# Replacements in a Nanobody Paratope Facing Bacterial uL22

The most distinctive residue of this site is an aspartate on a helix of the target, where the starting nanobody's first and third binding loops meet. The target is the bacterial large ribosomal subunit protein uL22, which binds ribosomal RNA and helps to line the exit tunnel for new protein chains. All structures and outcomes below were computed, not measured: they are a model's judgement of each interface, and real binding remains unknown.

Target sequence: MPYPSTHRFARIAPRKARLVADMIRGLPVDEAMTALQFSPKRAAWYYKAVLKTAIANAEEADADLSRLFVQESRADEGPTMKRFQPKDRGRAHPIMKRSSHLHIVLDERN

Starting nanobody sequence: QVQLQESGGGLVQAGGSLRLSCAASGSVSSDAVMGWYRQAPGKQREFVAISFEGIAVYAGSVKGRFTISRDNAKNTVYLQMNSLEPEDTAVYYCNVKQEGAEYWGQGTQVTVSA

Residues were numbered sequentially along each chain. The aspartate is the target's Asp22. In the starting model, the binder's Val33 and Lys97 packed against it, and the backbones of the binder's Glu99 and Gly100 hydrogen-bonded to it. Beside it, the target's Leu19, Met23 and Leu27 offered a greasy surface to the binder's Phe52, Val33, Ile50 and Phe47. Charge lay around this surface: the binder's Glu53 formed a salt bridge with the target's Lys41, and Lys97 also contacted the target's Arg25.

## Lysine in place of Val57, arginine in place of Lys97

This design was predicted to be strongly deleterious, and the start remained the incumbent. Val57 had packed on the target's Glu31 and Ala35, and Lys97 on Asp22 and Arg25. The model could not place either new side chain reliably. Lysine's charge may have suited the surface near Ala35 poorly, but the pair does not show which replacement did the harm.

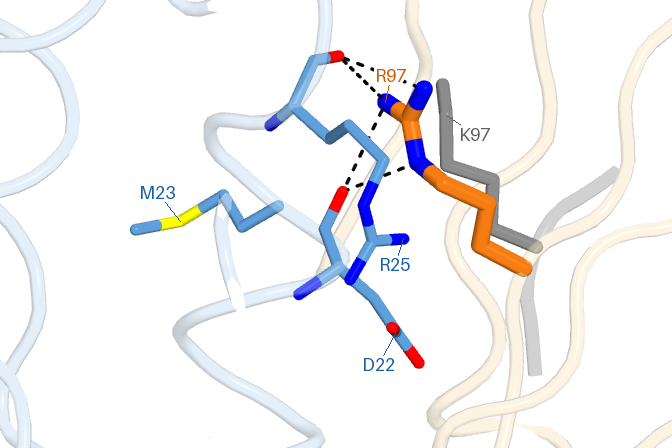
Arginine in place of the binder's Lys97, with the target's Asp22, Met23 and Arg25; old side chain gray, new one orange, target residues blue. Each close-up shows one of several predicted models, with close polar atoms joined by dashes; only those that persist from model to model count as bonds in the text.

## Leucine in place of Ile55, arginine in place of Gly100

Ranked far worse than the incumbent, this design was not kept. Ile55 had packed on the target's Phe38 and Ser39, while the backbone of Gly100 bonded to Asp22. No dependable position was predicted for either replacement. Arginine put a large side chain where glycine had none, which may have disturbed the close approach to Asp22, though leucine could also have contributed.

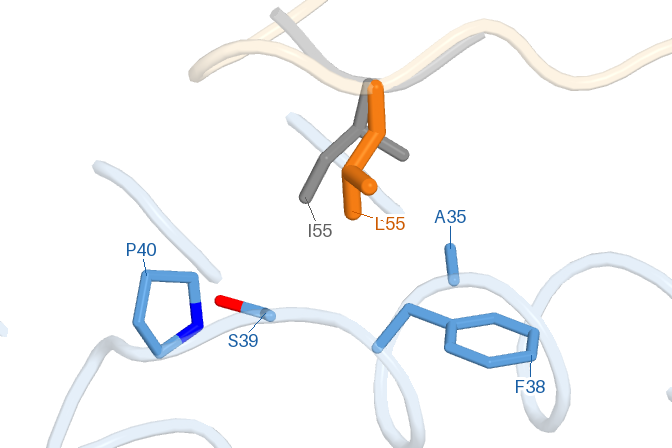
Leucine in place of the binder's Ile55, laid onto the earlier design's pose, near the target's Ala35, Phe38, Ser39 and Pro40.

## Phenylalanine in place of Ile50, asparagine in place of Tyr58

This pair, too, was predicted to be strongly deleterious, and the start stayed the incumbent. Ile50 had packed on the target's Leu27, whereas Tyr58 only grazed Glu31. The new contacts could not be modelled with confidence. Phenylalanine is bulkier than isoleucine and may have upset the packing around Leu27, but the two replacements were not separated.

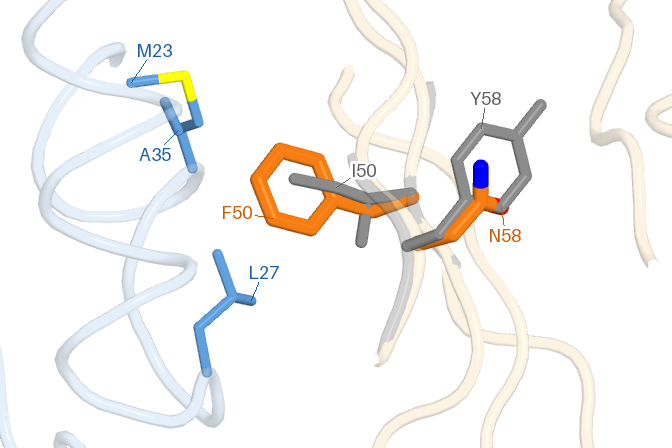
Phenylalanine in place of the binder's Ile50 and asparagine in place of Tyr58, laid onto the earlier design's pose, with the target's Met23, Leu27 and Ala35.

## Glutamate in place of Asp31

Here the replacement was predicted to be beneficial, and the design became the new incumbent. Asp31, in the first binding loop, had packed on the target's Leu19. Glutamate kept that contact and added a salt bridge with the target's Arg15. Both residues are acidic, but glutamate is longer, which probably allowed it to reach the arginine.

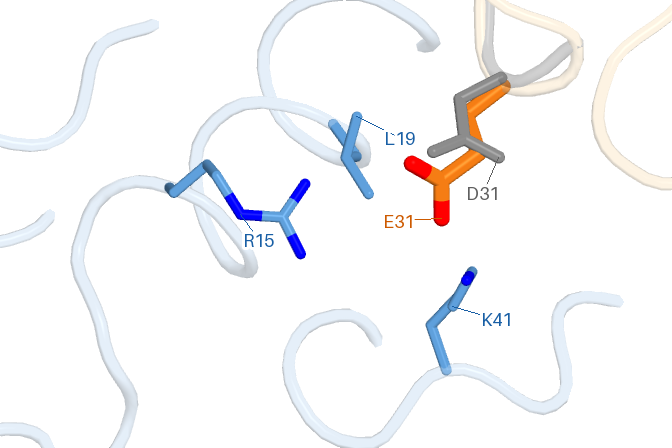
Glutamate in place of the binder's Asp31, with the target's Arg15, Leu19 and Lys41.

## Leucine in place of Phe52

With Glu31 retained, this replacement ranked far worse and was dropped. Phe52, in the second binding loop, had packed on the target's Leu19 and Met23. Leucine is also hydrophobic, yet the model found no trustworthy placement for it. Its smaller, non-aromatic side chain perhaps covered this surface less well.

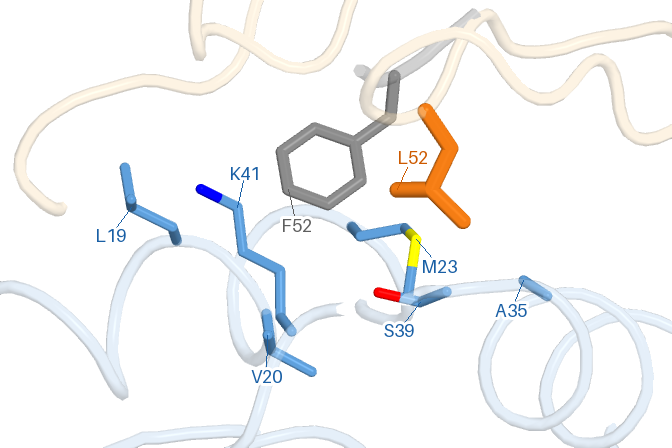
Leucine in place of the binder's Phe52, laid onto the earlier design's pose, among the target's Leu19, Val20, Met23, Ala35, Ser39 and Lys41.

## Aspartate in place of both Glu99 and Glu102

The paired replacements were predicted to be beneficial and were carried forward together. At position 99 the backbone hydrogen bond to the target's Asp22 was unchanged. Glu102 had made no lasting contact with the target, but Asp102 formed a salt bridge with Arg25, and the binder's Tyr37 now packed on the target's Gly26. The new pairing of opposite charges is a plausible reason for the gain, although the design did not isolate it.

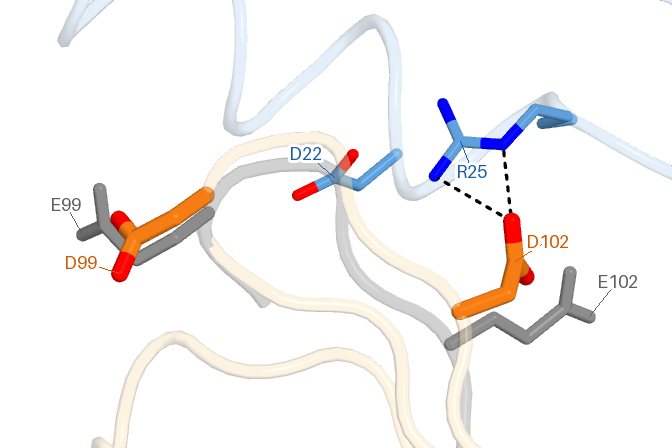
Aspartate in place of the binder's Glu99 and Glu102, with the target's Asp22 and Arg25.

## Tyrosine in place of Gly100

Against this new incumbent, tyrosine was predicted to be strongly deleterious. The backbone bond to Asp22 survived, and the tyrosine side chain gained a hydrogen bond to the target's Arg18, another to the backbone of Ala75, and packing on Arg18, Arg74 and Ala75. These contacts do not explain the poor ranking; a bulky group in place of glycine may have carried a cost they do not show.

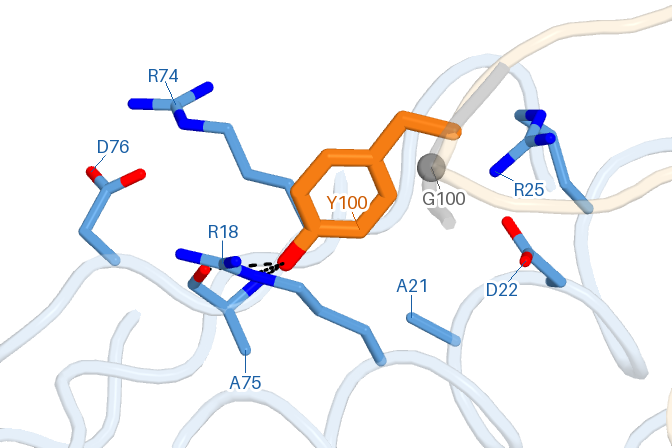
Tyrosine in place of the binder's Gly100, with the target's Arg18, Ala21, Asp22, Arg25, Arg74, Ala75 and Asp76.

## Isoleucine in place of Tyr58

This replacement was predicted to be neutral, so the incumbent was left unchanged. Tyr58 had only brushed the target's Glu31, and isoleucine did the same. Since neither side chain made a substantial contact, the exchange probably had little to gain or lose.

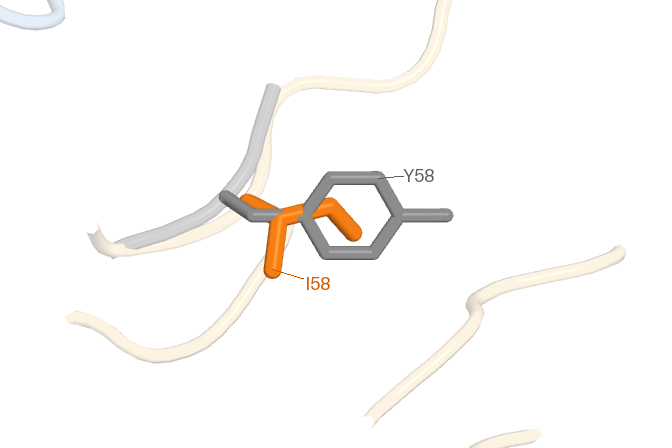
Isoleucine in place of the binder's Tyr58, with no target residue close enough to be drawn.

## Proline in place of Gly100, aspartate in place of Ala101

The design ranked far worse, and the incumbent stood. Gly100 had supplied a backbone bond to the target's Asp22, and Ala101 had lightly touched Asp22 and Arg25. Neither new residue could be positioned confidently. Another negative charge near Asp22 may have been unwelcome, but proline's rigidity is confounded with it.

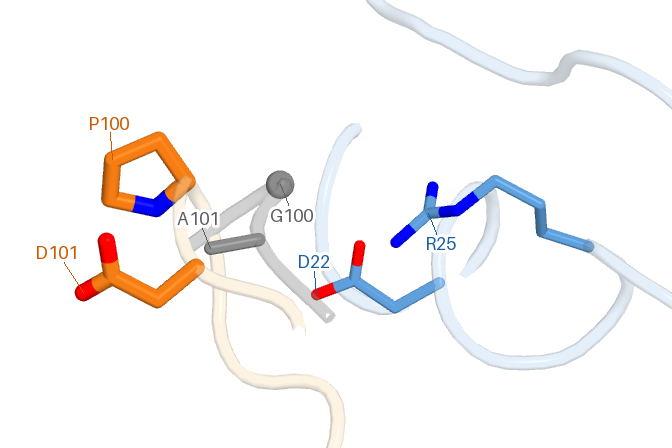
Proline in place of the binder's Gly100 and aspartate in place of Ala101, laid onto the earlier design's pose, with the target's Asp22 and Arg25.

## Leucine in place of both Asp99 and Ala101

Together these replacements were predicted to be strongly deleterious and were not kept. Leu99 lost the backbone bond to the target's Asp22 and retained only a glancing contact, while Leu101 still touched Arg25 lightly. The missing hydrogen bond may account for part of the fall, though the pair leaves each replacement's share unsettled.

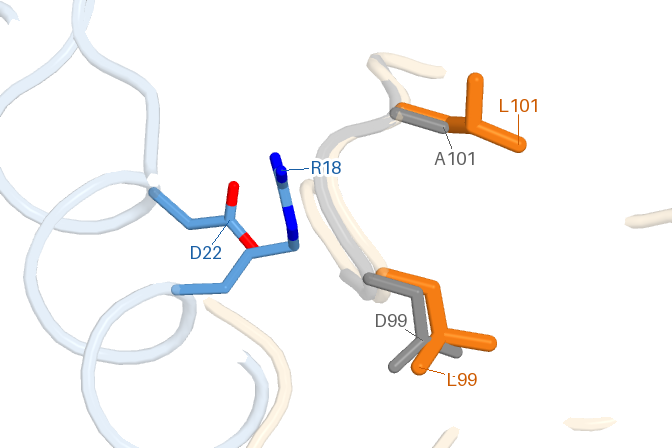
Leucine in place of the binder's Asp99 and Ala101, with the target's Arg18 and Asp22.

## Glutamine in place of Tyr58, phenylalanine in place of Asp99

This design ranked worse, though not drastically so, and the incumbent was retained. Gln58 grazed the target's Glu31 much as tyrosine had, and Phe99 kept the backbone bond to Asp22. What disappeared was the packing of the binder's Tyr37 on the target's Gly26. That loss may have contributed, but neither replacement can be singled out.

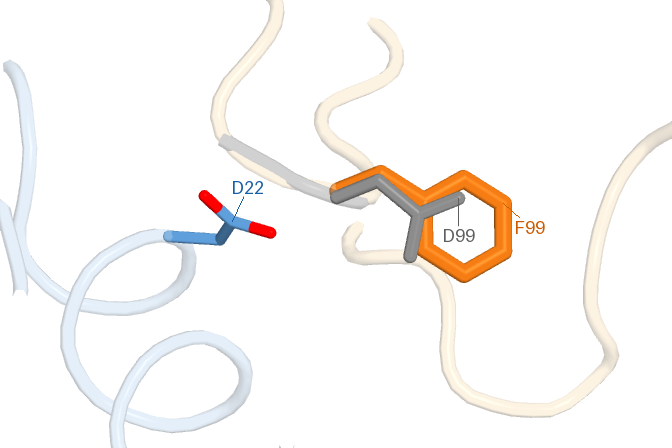
Phenylalanine in place of the binder's Asp99, with the target's Asp22.

## Isoleucine in place of Phe52

Isoleucine was predicted to be strongly deleterious here. It lost the packing on the target's Leu19 and only skimmed Met23. Elsewhere, the binder's Val33 no longer packed on Met23, nor Val57 on Ala35. The smaller, non-aromatic side chain probably filled the space less fully than phenylalanine, and the incumbent kept Phe52.

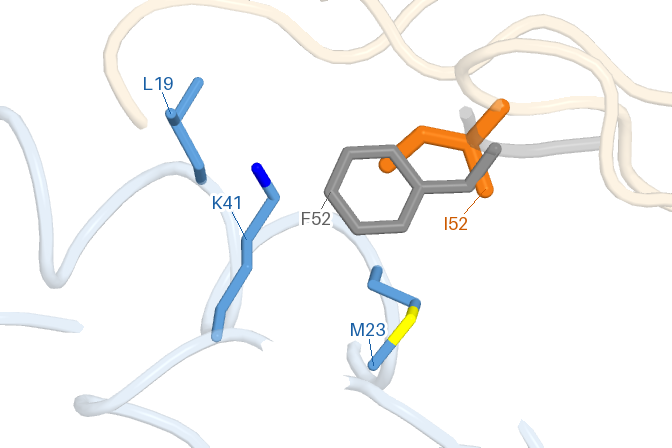
Isoleucine in place of the binder's Phe52, with the target's Leu19, Met23 and Lys41.

## Arginine in place of Tyr58

Arginine ranked far worse than the incumbent's tyrosine. Tyr58 had made only slight contact with the target's Glu31, and the model offered no secure placement for the replacement. Opposite charges might have been expected to attract here, so the known contacts do not explain the result.

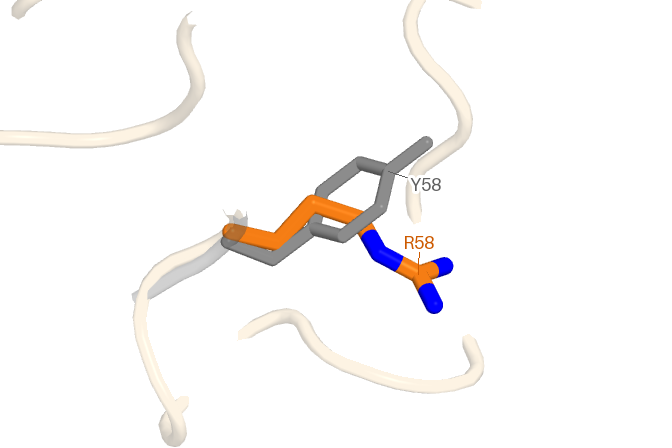
Arginine in place of the binder's Tyr58, laid onto the earlier design's pose, with no target residue close enough to be drawn.

## Glutamine in place of Asp102

This single replacement was predicted to be strongly deleterious, leaving the incumbent in place. Asp102 had formed a salt bridge with the target's Arg25; glutamine merely grazed that residue. Glutamine is polar but uncharged, so the loss of ionic attraction is a likely reason.

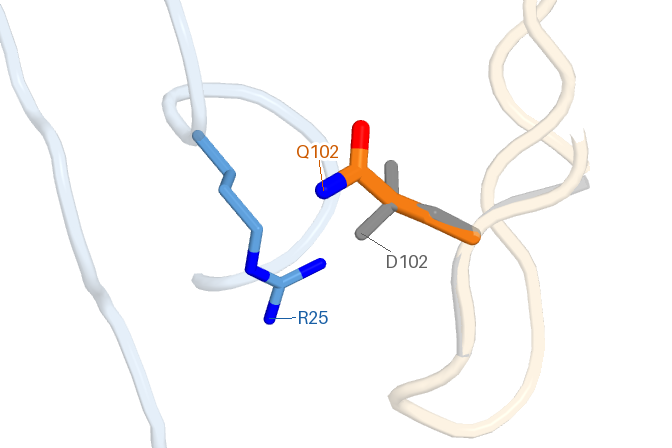
Glutamine in place of the binder's Asp102, with the target's Arg25.

## Serine in place of Asp102

Serine at the same position also ranked far worse, and Asp102 was retained. The model gave no reliable contact to set against the old salt bridge with the target's Arg25. Serine is small and neutral, and so could not replace the aspartate's charge.

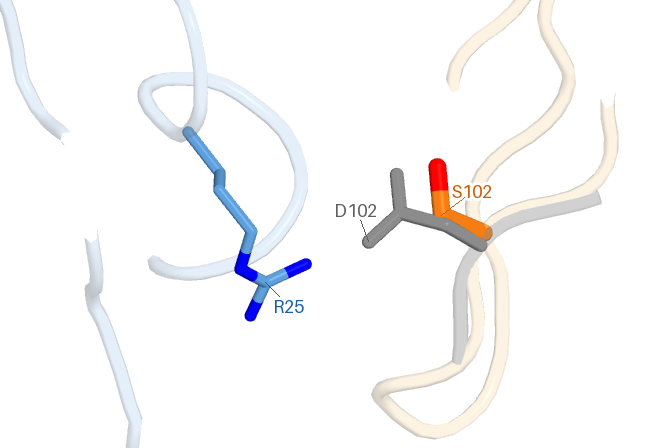
Serine in place of the binder's Asp102, with the target's Arg25.

## Leucine in place of both Ala56 and Ala101

The pair was predicted to be beneficial and became the new incumbent. The contacts do not show why: position 56 had no lasting target contact before or after, and Leu101 touched the target's Asp22 and Arg25 as lightly as alanine had. The gain belongs to the pair, with neither leucine isolated.

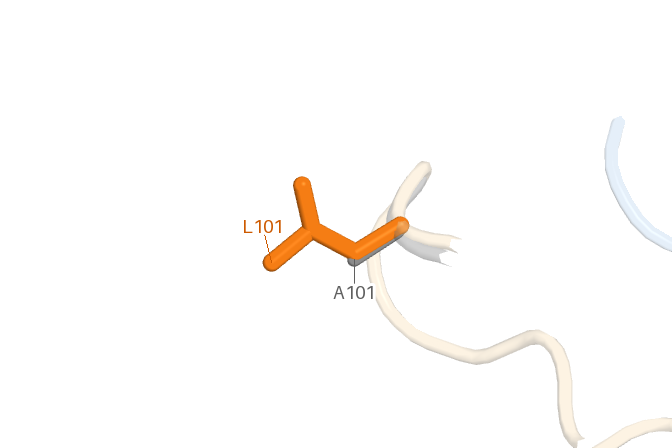
Leucine in place of the binder's Ala101, with no target residue close enough to be drawn.

## Asparagine in place of Lys97

Asparagine was predicted to be strongly deleterious, and the incumbent kept its lysine. Lys97 had packed on the target's Asp22 and Arg25, and its side chain had hydrogen-bonded to the backbone of Arg25. The replacement had no dependable modelled position. Being shorter and uncharged, asparagine was probably a poor substitute beside the acidic Asp22.

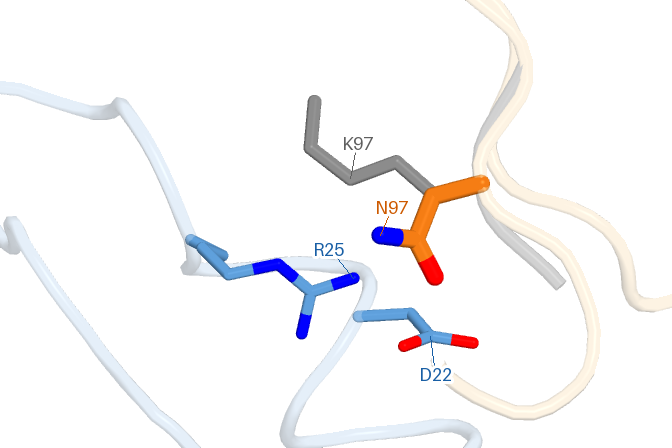
Asparagine in place of the binder's Lys97, laid onto the earlier design's pose, with the target's Asp22 and Arg25.

## Phenylalanine in place of Ile50, tyrosine in place of Phe52

These paired replacements ranked far worse, so the incumbent was unchanged. Phe50 kept its packing on the target's Met23 and Leu27 and added Ala35. Tyr52, however, kept only Met23, losing Leu19 and Lys41. Tyrosine's added polarity may have suited the greasy surface less well, though the bulkier Phe50 could also have been responsible.

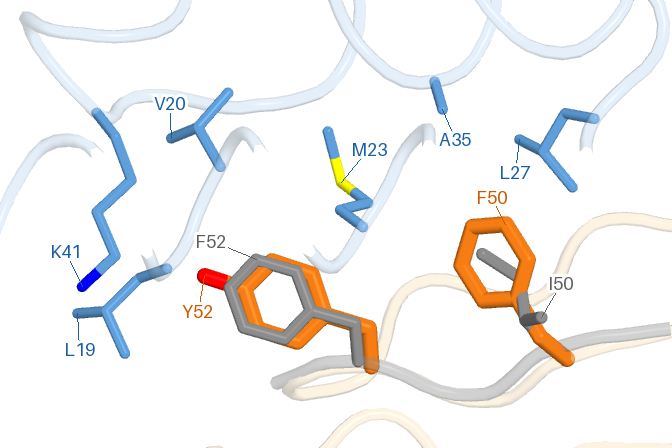
Phenylalanine in place of the binder's Ile50 and tyrosine in place of Phe52, with the target's Leu19, Val20, Met23, Leu27, Ala35 and Lys41.

## The final design

The overall best was the incumbent carrying Glu31, Leu56, Asp99, Leu101 and Asp102. It was predicted to be strongly beneficial relative to the start, with a confidently modelled interface.

Final nanobody sequence: QVQLQESGGGLVQAGGSLRLSCAASGSVSSEAVMGWYRQAPGKQREFVAISFEGILVYAGSVKGRFTISRDNAKNTVYLQMNSLEPEDTAVYYCNVKQDGLDYWGQGTQVTVSA

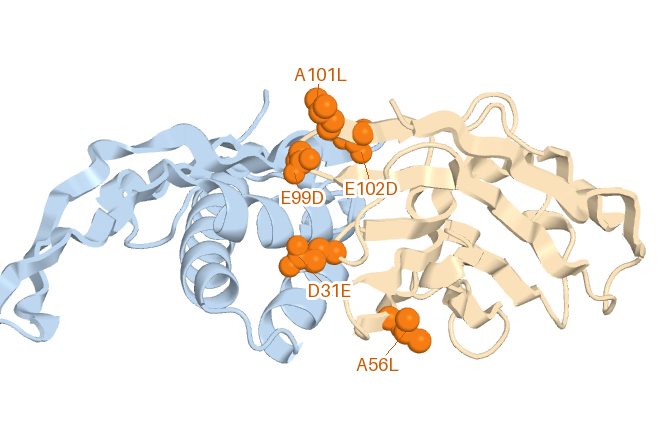
The whole final complex, with the target pale blue, the binder pale orange, and the side chains that differ from the start shown as orange spheres.

## What this target wants from a binder

The predictions favor a large aromatic, hydrophobic side chain at binder position 52, against the target's Leu19 and Met23. Leucine and isoleucine each fell far short there; tyrosine also failed, but only alongside Phe50. Isoleucine remained the favored residue at position 50, where phenylalanine was tested only in pairs.

Around that core, the predictions favor matched charge. Glutamate at position 31 reached the target's Arg15, and aspartate at 102 paired with Arg25; neutral glutamine and serine at 102 are best avoided. Lysine suited position 97 beside Asp22 and Arg25, and asparagine did not. Arginine there was tried only with a second replacement, so its own effect is unknown.

Close to Asp22, glycine at position 100 is favored. Tyrosine alone was costly despite its new contacts, and arginine and proline failed within pairs. Aspartate is the retained choice at 99, but its separate value was never isolated. Position 58, at the edge, accepted isoleucine but not arginine. The leucines at 56 and 101 are worth keeping together, for a benefit the contacts leave unexplained.